Biochemist: A histidine sits amid the strands of our target, the SCP2 domain-containing protein from Microbacterium, facing a helical minibinder of 83 residues.

The target sequence is: MTCAARPTYTEIHEWVTEYEKHDRVAHATVHVLRQDDPEHLESGMVAIHLNHGPASISLNVDCERKWTASLSERSGEFPLSGGHLIALGEELFTTGKLCEYLQSRTDGTVNTAPAELS

The starting binder is: VSRARLIRAFAAYVFRLAWLFTRHLHSGGSPSAEPLALLASVIYREARRGGFSPEQAEDFVEFFVAIVRNELRQARRERRRRR

Co-folded model of the target and the binder:
Amino acid sequence: MTCAARPTYTEIHEWVTEYEKHDRVAHATVHVLRQDDPEHLESGMVAIHLNHGPASISLNVDCERKWTASLSERSGEFPLSGGHLIALGEELFTTGKLCEYLQSRTDGTVNTAPAELS
Amino acid sequence: VSRARLIRAFAAYVFRLAWLFTRHLHSGGSPSAEPLALLASVIYREARRGGFSPEQAEDFVEFFVAIVRNELRQARRERRRRR
């Protein structure tokens, strides 16, 4: 069973670009990467670099059209000042908001096709 | 091994390289285009050797450059701020 109706790389790229126009406090670097998995034909993944944290984050959409964030672990301690910890919190918050935005846009594209096409 | 896991692993590698490069700059290294171009070419070659398409390899290079640019912007902001 294929994962039909998943958002495409182009759609995800457009949504992320649109989101970034409105996010004036985001400090993280966000980039959309192409997927080539046969189960994820022409879809994408959102890679996120946190400026104030040691983890990398990816936002992924699954076969059920659900967006999830994956945090990669890093070994060792990563000391932060209080100010850097606050900045990391802002980056995580914005990342969560982006994930929610992508979910909303994905939900908006499901079952909107006319059922009576001929 | 899923392709999504491979992509995430390589993105983490790109993250690590960008982080090490910015630490080099913070340790007194002069910013210049040559070390950045060298690392970008390494990322591209390693992505291609890892089986990623030319387009995917370009995605990884663009991610690297974006990270470095953002890190440099943040470092300038911190140096210009007076306590």
């Amino acid at each position: 069973m294929t994962c039909a109706a998943r958002p495409t790389y182009t759609e995800i790229h457009e949504w992320v670009t649109e989101y970034e126009k409105h996010d004036r406090v985001a400090h993280a670097t966000v980039h959309v990467l192409r997927q080539d998995d046969p189960e994820h034909l022409e879809s994408g993944m959102v890679a996120i670099h946190l400026n104030h944290g040691p983890a990398s984050i990816s936002l992924n959409v699954d076969c059920e059209r659900k967006w999830t964030a994956s945090l990669s672990e890093r070994s060792g301690e990563f000391p932060l000042s209080g100010g850097h910890l606050i900045a990391l919190g802002e980056e995580l918050f914005t990342t969560g908001k982006l994930c929610e935005y992508l979910q909303s846009r994905t939900d908006g594209t499901v079952n909107t096709a006319p059922a009576e096409l001929s | 091994v899923s392709r999504a896991r491979l992509i995430r692993a390589f993105a983490a590698y790109v993250f690590r390289l960008a982080w090490l490069f910015t630490r080099h700059l913070h340790s007194g290294g002069s910013p210049s285009a040559e070390p950045l171009a060298l690392l970008a070419s390494v990322i591209y070659r390693e992505a291609r050797r890892g089986g990623f398409s030319p387009e995917q390899a370009e995605d990884f290079v663009e991610f690297f450059v974006a990270i470095v640019r953002n890190e440099l912007r943040q470092a300038r902001r911190e140096r210009r701020r007076r306590r």

Structural biologist: That is target His49, on a surface covered by binder helices 1 and 3. Every structure and outcome here is a computed prediction, plausible but unverified by measurement. Each round mutates the best binder so far, the baseline.

Biochemist: With Arg3 to Lys, Ala66 to Ile and Glu71 to Phe, does the binder retain less affinity?

Structural biologist: Yes, it is predicted to retain less. Originally, Arg3 forms a salt bridge with target Asp36, and Glu71 hydrogen-bonds to target His49. The variant cannot be placed reliably, so the cause is unclear.

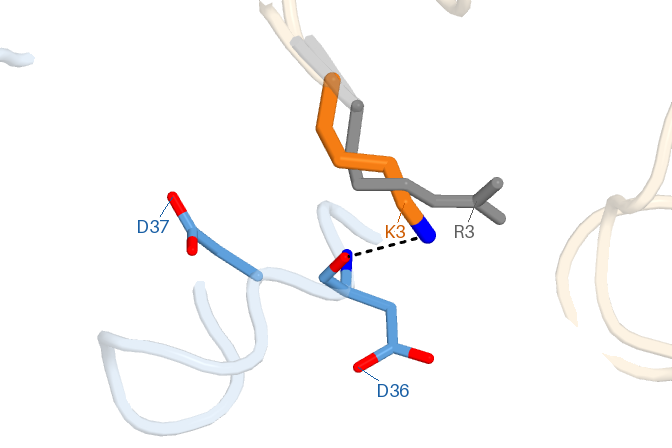
Binder Arg3 to Lys, with the old side chain gray, the new one orange, and target Asp36 and Asp37 blue. Throughout, dashed lines are the polar contacts of just the one model drawn; the text goes by what most predictions agree on, which may be fewer bonds.

Biochemist: Is binding better or worse with Arg3 to Ile, Phe15 to Tyr, Gln56 to Lys and Phe63 to Met?

Structural biologist: Far worse; predicted binding drops, with no dependable pose. In the baseline, Arg3 and Gln56 engage target Asp36, while both phenylalanines rest against target His49. No single mutation can be blamed.

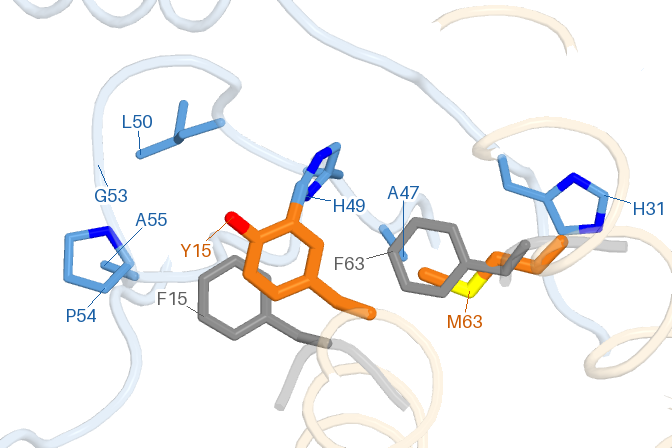
Phe15 to Tyr and Phe63 to Met, near target His31, Ala47 and His49.

Biochemist: Does Ser53 to Arg leave binding intact?

Structural biologist: Yes, essentially untouched in the prediction. The loop serine makes no lasting contact, and arginine only grazes target Arg34, Gln35 and Asp36. The baseline stays.

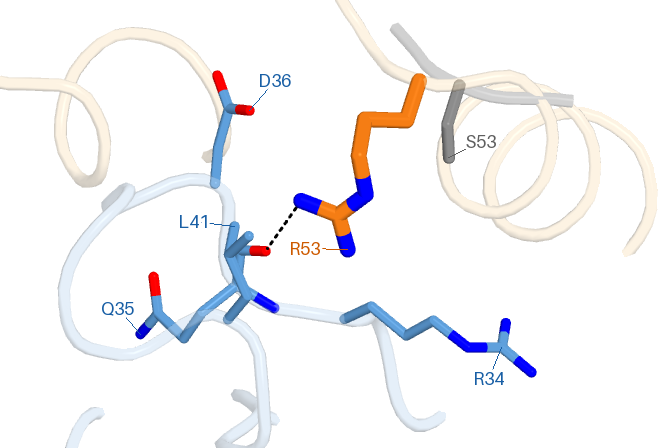
Ser53 to Arg, beside target Arg34, Gln35 and Asp36.

Biochemist: Describe how the Phe15 to Ile variant binds.

Structural biologist: It is predicted to bind far more tightly, and becomes the baseline. On helix 1, phenylalanine lies against target His49 and Arg74; isoleucine keeps His49 and trades Arg74 for Ser56. A smaller, branched side chain may fit this spot better.

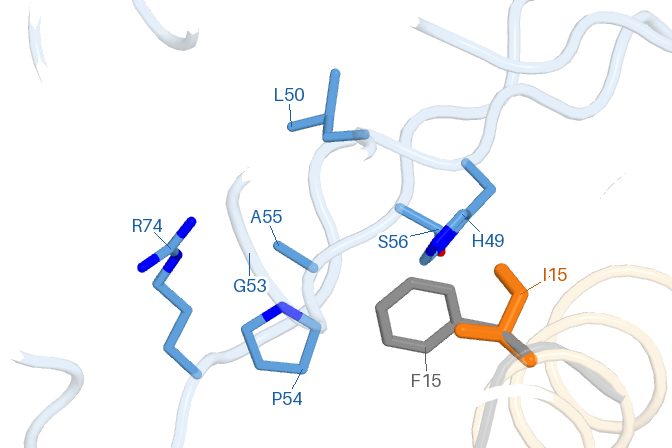
Phe15 to Ile, with target His49, Ser56 and Arg74.

Biochemist: Your verdict on Glu55 to Asp, Gln56 to Asp and Glu62 to Asn: help, hindrance or neither?

Structural biologist: A large predicted hindrance, leaving the pose uncertain. The original helix 3 residues reach target Arg34, Asp36 and His31. Shorter replacements may fall short, and target Asp36 could repel binder Asp56.

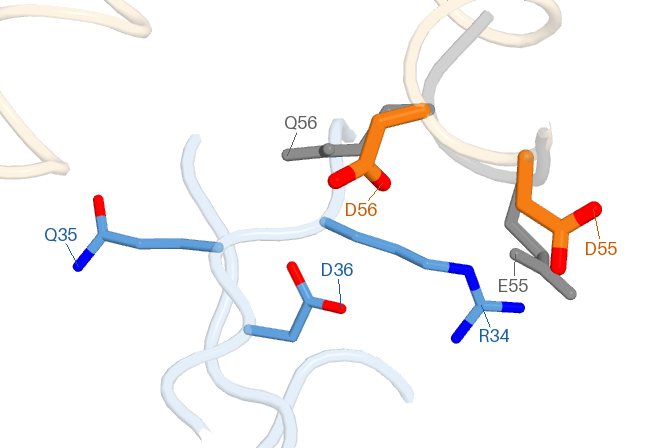
Gln56 to Asp and Glu55 to Asp, near target Arg34 and Asp36.

Biochemist: Rate Asn70 to His: helps, hurts or neutral?

Structural biologist: It hurts predicted binding. From helix 3, asparagine hydrogen-bonds to target Thr29 and the His27 backbone. Histidine instead touches and bonds to target Asn51, apparently a poor exchange for the compact amide's bonds.

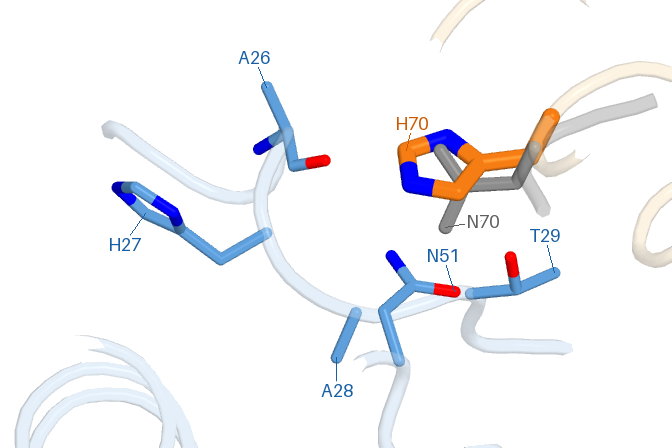
Asn70 to His, with target His27, Thr29 and Asn51.

Biochemist: Do Ala11 to Phe, Asp59 to Glu and Phe63 to Glu leave less affinity?

Structural biologist: Yes, far less is expected, and no clear pose emerges. Baseline Asp59 holds target Arg34 by both charge and backbone, while Phe63 covers a patch around target Ala47. Burying a carboxylate there could be costly, though that mutation isn't isolated.

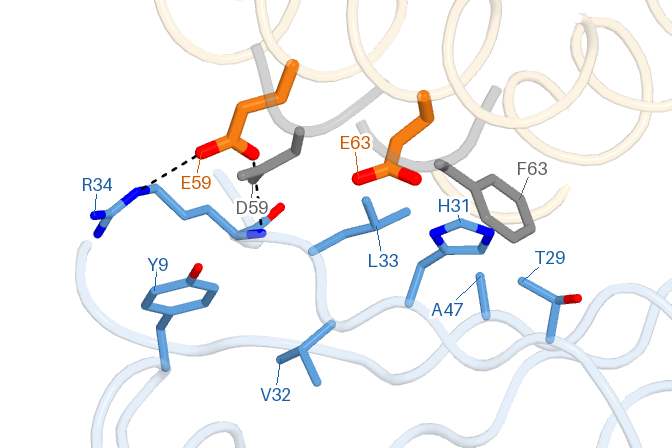
Phe63 to Glu and Asp59 to Glu, near target His31, Arg34 and Ala47.

Biochemist: Suppose I order Trp19 to Glu, Ala66 to Lys and Glu71 to Tyr. Better or worse?

Structural biologist: Better; predicted binding improves, and all three carry forward. Trp19 has no stable partner, whereas Glu19, on helix 1, hydrogen-bonds to target His49 and pairs with target Arg74. On helix 3, Ala66 merely brushes target Thr29; the longer lysine lies against it and bonds to target His31 and the Val30 backbone. Tyr71 gives up glutamate's bond to His49, and binder Ile15 leaves target Ser56. The new polar contacts plausibly outweigh those losses.

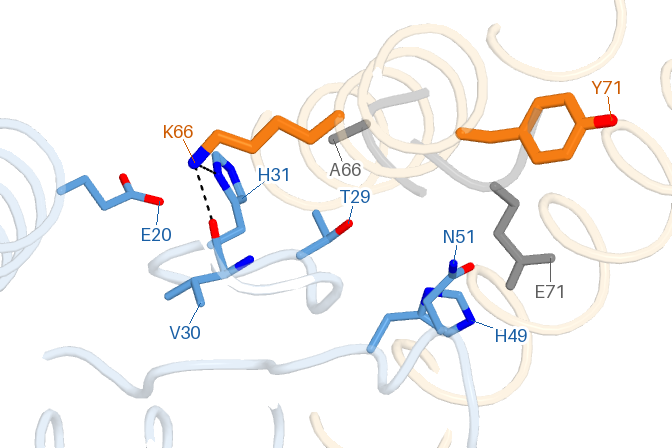
Ala66 to Lys and Glu71 to Tyr, with target Thr29, Val30, His31 and His49.

Biochemist: Do Glu19 to Leu, Glu62 to Leu and Lys66 to Ala leave binding intact?

Structural biologist: No, they impair modelled binding. Leu19 still touches target His49, but these nonpolar replacements forfeit the salt bridge to target Arg74 and hydrogen bonds to target His49, His31 and Val30. That suggests the polar contacts matter collectively.

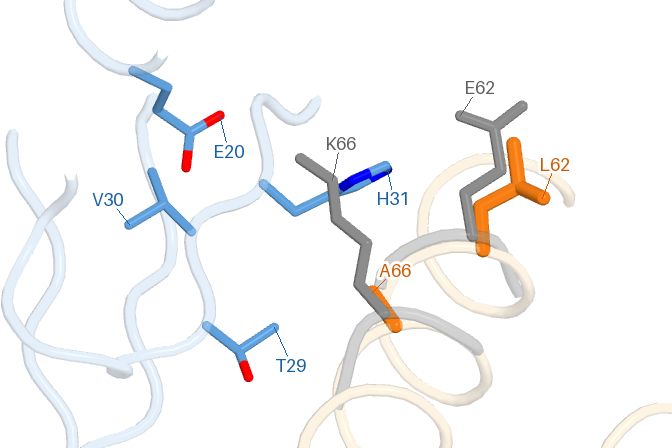
Lys66 to Ala and Glu62 to Leu, near target Thr29, Val30 and His31.

Biochemist: How does it bind with Ile7 to Pro, Gln56 to Met, Lys66 to Glu and Asn70 to Phe?

Structural biologist: Far more weakly, by prediction, with no trustworthy placement. Baseline Gln56, Lys66 and Asn70 all bond to the target's backbone, and their replacements lack side-chain donors. Proline may also distort helix 1.

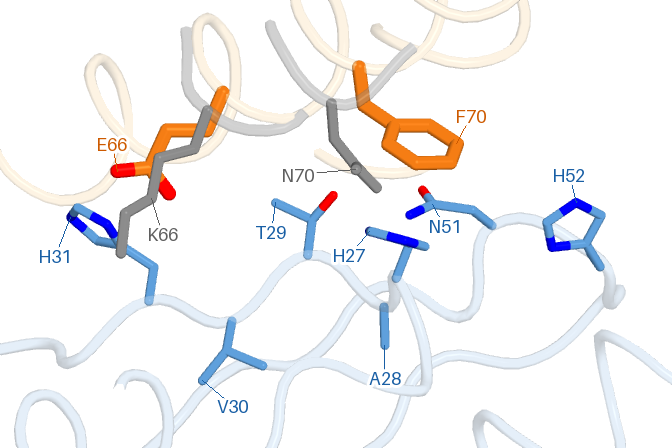
Lys66 to Glu and Asn70 to Phe, beside target His27, Thr29 and Val30.

Biochemist: Are Arg3 to Asn, Ile7 to Thr and Gln74 to Tyr a help or a hindrance?

Structural biologist: Neither, really, as computed, so the baseline stands. Asn3 loses the salt bridge to target Asp36, and Tyr74 loses a bond to the target His27 backbone. Thr7 preserves packing against target Leu33 and Met45 and adds a hydrogen bond to Gln35, perhaps compensating.

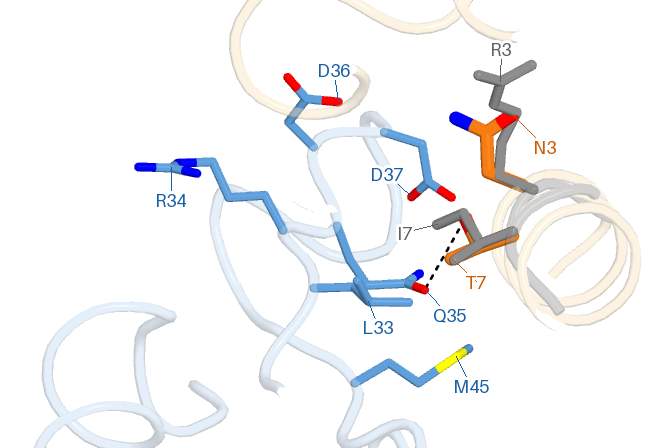
Ile7 to Thr and Arg3 to Asn, with target Leu33, Gln35, Asp36 and Met45.

Biochemist: How would you rate Phe63 to Met alone?

Structural biologist: It hurts expected binding. From helix 3, the ring spans target Thr29, His31, Ala47, Ile48 and His49; methionine keeps only His31. Binder Glu62 and Lys66 also lose contacts with that histidine, so the broad ring may both cover the strands and organize its neighbours.

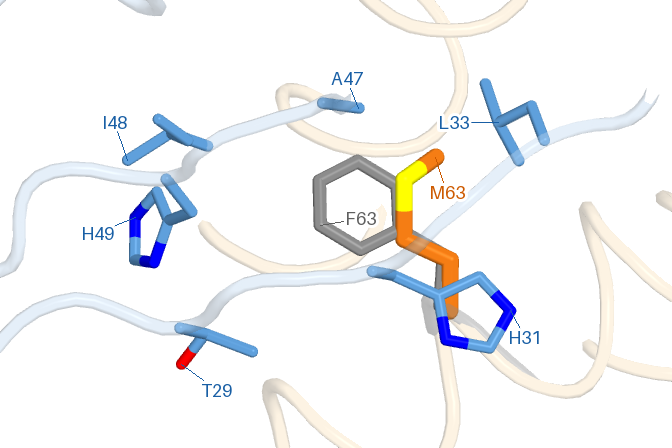
Phe63 to Met, against target Thr29, His31, Ala47 and His49.

Biochemist: Is less affinity retained with Arg3 to Tyr, Arg8 to Lys, Glu62 to Asn and Ile67 to Val?

Structural biologist: Yes, much less is predicted. Tyrosine cannot replace Arg3's charge beside target Asp36, and the other mutations shorten side chains that reach target Met45, His31 and His49. Without a credible pose, the explanation stays tentative.

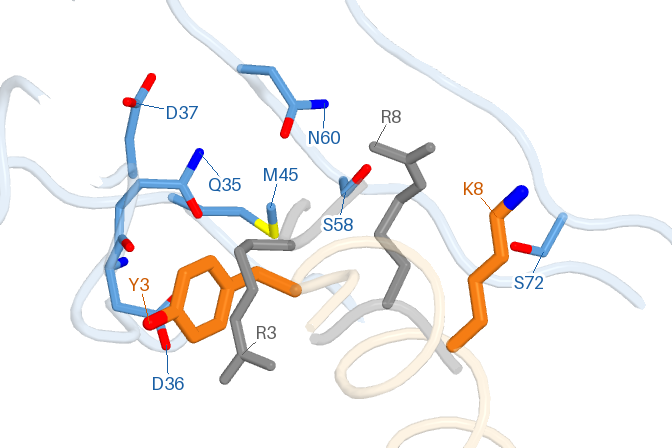
Arg3 to Tyr and Arg8 to Lys, laid onto the earlier design's pose near target Asp36, Met45 and Ser58.

Biochemist: Would Ala37 to Gly bind better or worse?

Structural biologist: Neither; the prediction is about the same, and alanine stays. This helix 2 position makes no persistent target contact with either residue.

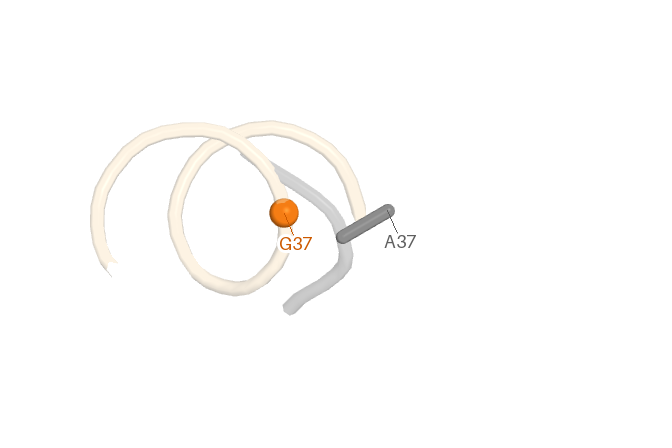
Ala37 to Gly, with no target residue close enough to draw.

Biochemist: Does binding survive Glu55 to Arg, Asp59 to Glu and Phe63 to Val intact?

Structural biologist: No, predicted binding is severely impaired, and the pose is unresolved. Both original acids lie against target Arg34, which could repel an incoming arginine. Valine probably also covers less of the strands than phenylalanine.

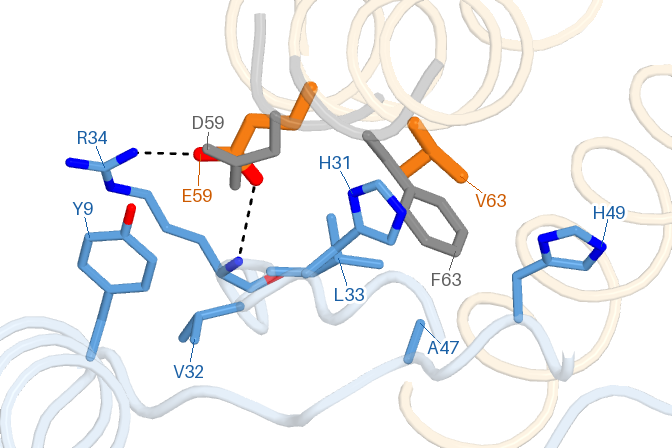
Asp59 to Glu and Phe63 to Val, near target His31, Arg34 and His49.

Biochemist: Describe how Ile67 to Gln compares with the baseline.

Structural biologist: It is modelled to bind far more weakly. This helix 3 position still touches target Thr29 and His49, and even gains hydrogen bonds to Thr29 and Asn51. But binder Glu19 loses its salt bridge, while Phe63 and Lys66 lose packing against target His49 and His31, respectively. Isoleucine's nonpolar bulk seems to support the surrounding interface in a way extra bonds cannot replace.

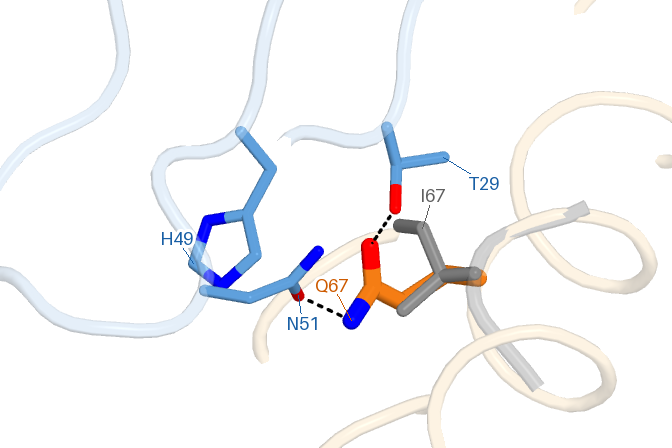
Ile67 to Gln, with target Thr29, His49 and Asn51.

Biochemist: What is your verdict on Ile7 to Thr, Pro35 to Ala, Ser53 to Arg and Arg77 to Glu?

Structural biologist: A predicted help, and all four join the baseline. Thr7 again adds a bond to target Gln35 while packing against Leu33 and Met45. Arg53 now forms salt bridges with target Asp36 and Glu42, where serine offers none. Binder positions 35 and 77 lack steady contacts before and after, but Gln74 gains a bond to target Asn51. Thr7 and Arg53 each appear in earlier neutral rounds, so the gain may depend on context.

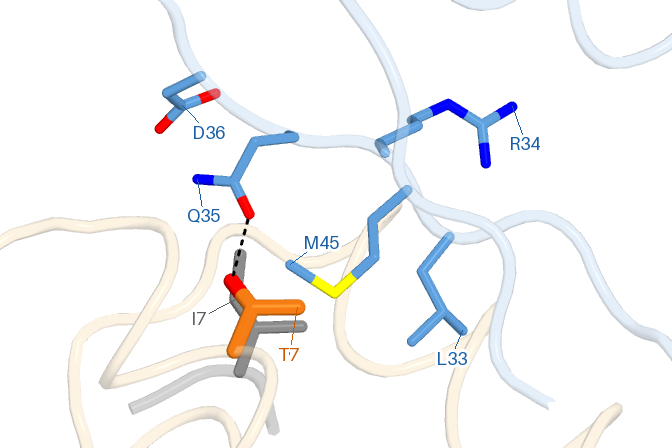
Ile7 to Thr, beside target Leu33, Gln35 and Met45.

Biochemist: Rate Phe60 to His: helps, hurts or neutral?

Structural biologist: Neutral in the prediction, so phenylalanine stays. Either ring on helix 3 rests against target Leu33. Binder Arg3 and Thr7 lose their bonds to target Gln35, and Arg53 its bridge to target Glu42, without evident cost.

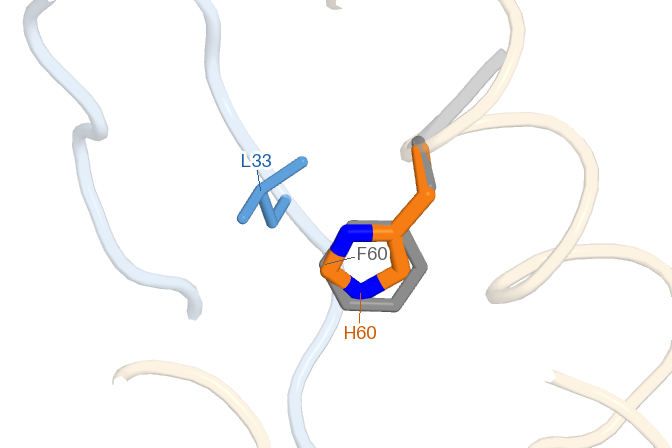
Phe60 to His, against target Leu33.

Biochemist: With Ala12 to Pro, Glu19 to Ala, Arg53 to Lys and Asp59 to Ser, is there less affinity?

Structural biologist: Yes, far less is expected, with no convincing placement. Alanine and serine cannot maintain the salt bridges to target Arg74 and Arg34, and proline may disrupt helix 1. Their separate effects are unknown.

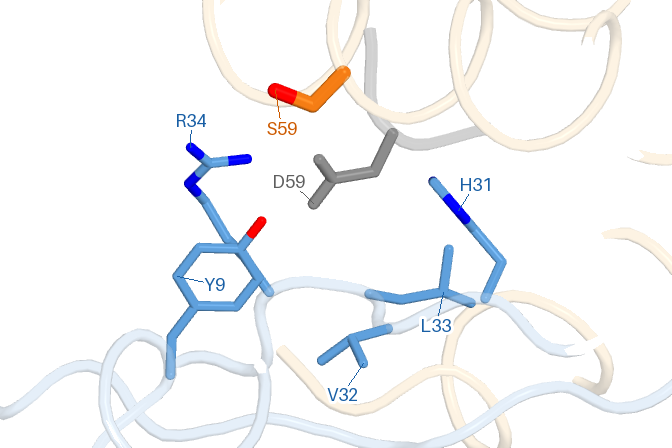
Asp59 to Ser, laid onto the earlier design's pose near target His31, Leu33 and Arg34.

Biochemist: Which design comes out best overall?

Structural biologist: The one carrying Thr7, Ile15, Glu19, Ala35, Arg53, Lys66, Tyr71 and Glu77. It is predicted to bind far better than the start, with a confidently modelled interface.

Its sequence is: VSRARLTRAFAAYVIRLAELFTRHLHSGGSPSAEALALLASVIYREARRGGFRPEQAEDFVEFFVKIVRNYLRQAREERRRRR

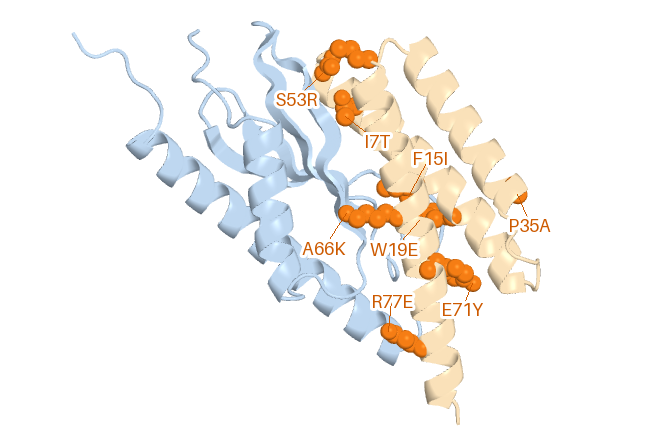
The whole final complex, with the target pale blue, the binder pale orange, and side chains that differ from the start as orange spheres.

Biochemist: So what does this target want from a binder?

Structural biologist: The predictions favor a nonpolar centre around target His49: compact, branched Ile15, broad aromatic Phe63 and hydrophobic Ile67. Beside it, they favor the small amide of Asn70, bonding to target His27 and Thr29. Single mutations support each of those choices.

They also favor a complementary polar rim, although that evidence comes from combined mutations. Acidic binder Glu19 meets target Arg74, Glu55 and Asp59 meet target Arg34, and basic Arg3 and Arg53 meet target Asp36. Binder Gln56 and Lys66 donate hydrogen bonds to the target's backbone, while Glu62 rests against target His31. Near target Leu33 there is latitude, with Ile or Thr at binder position 7 and Phe or His at 60.

The predictions argue against replacing the ring at 63, or putting glutamine at 67 or histidine at 70. Less certainly, they discourage prolines within helix 1 and stripping several polar contacts at once. An added hydrogen bond looks worthwhile only when the packing around it survives.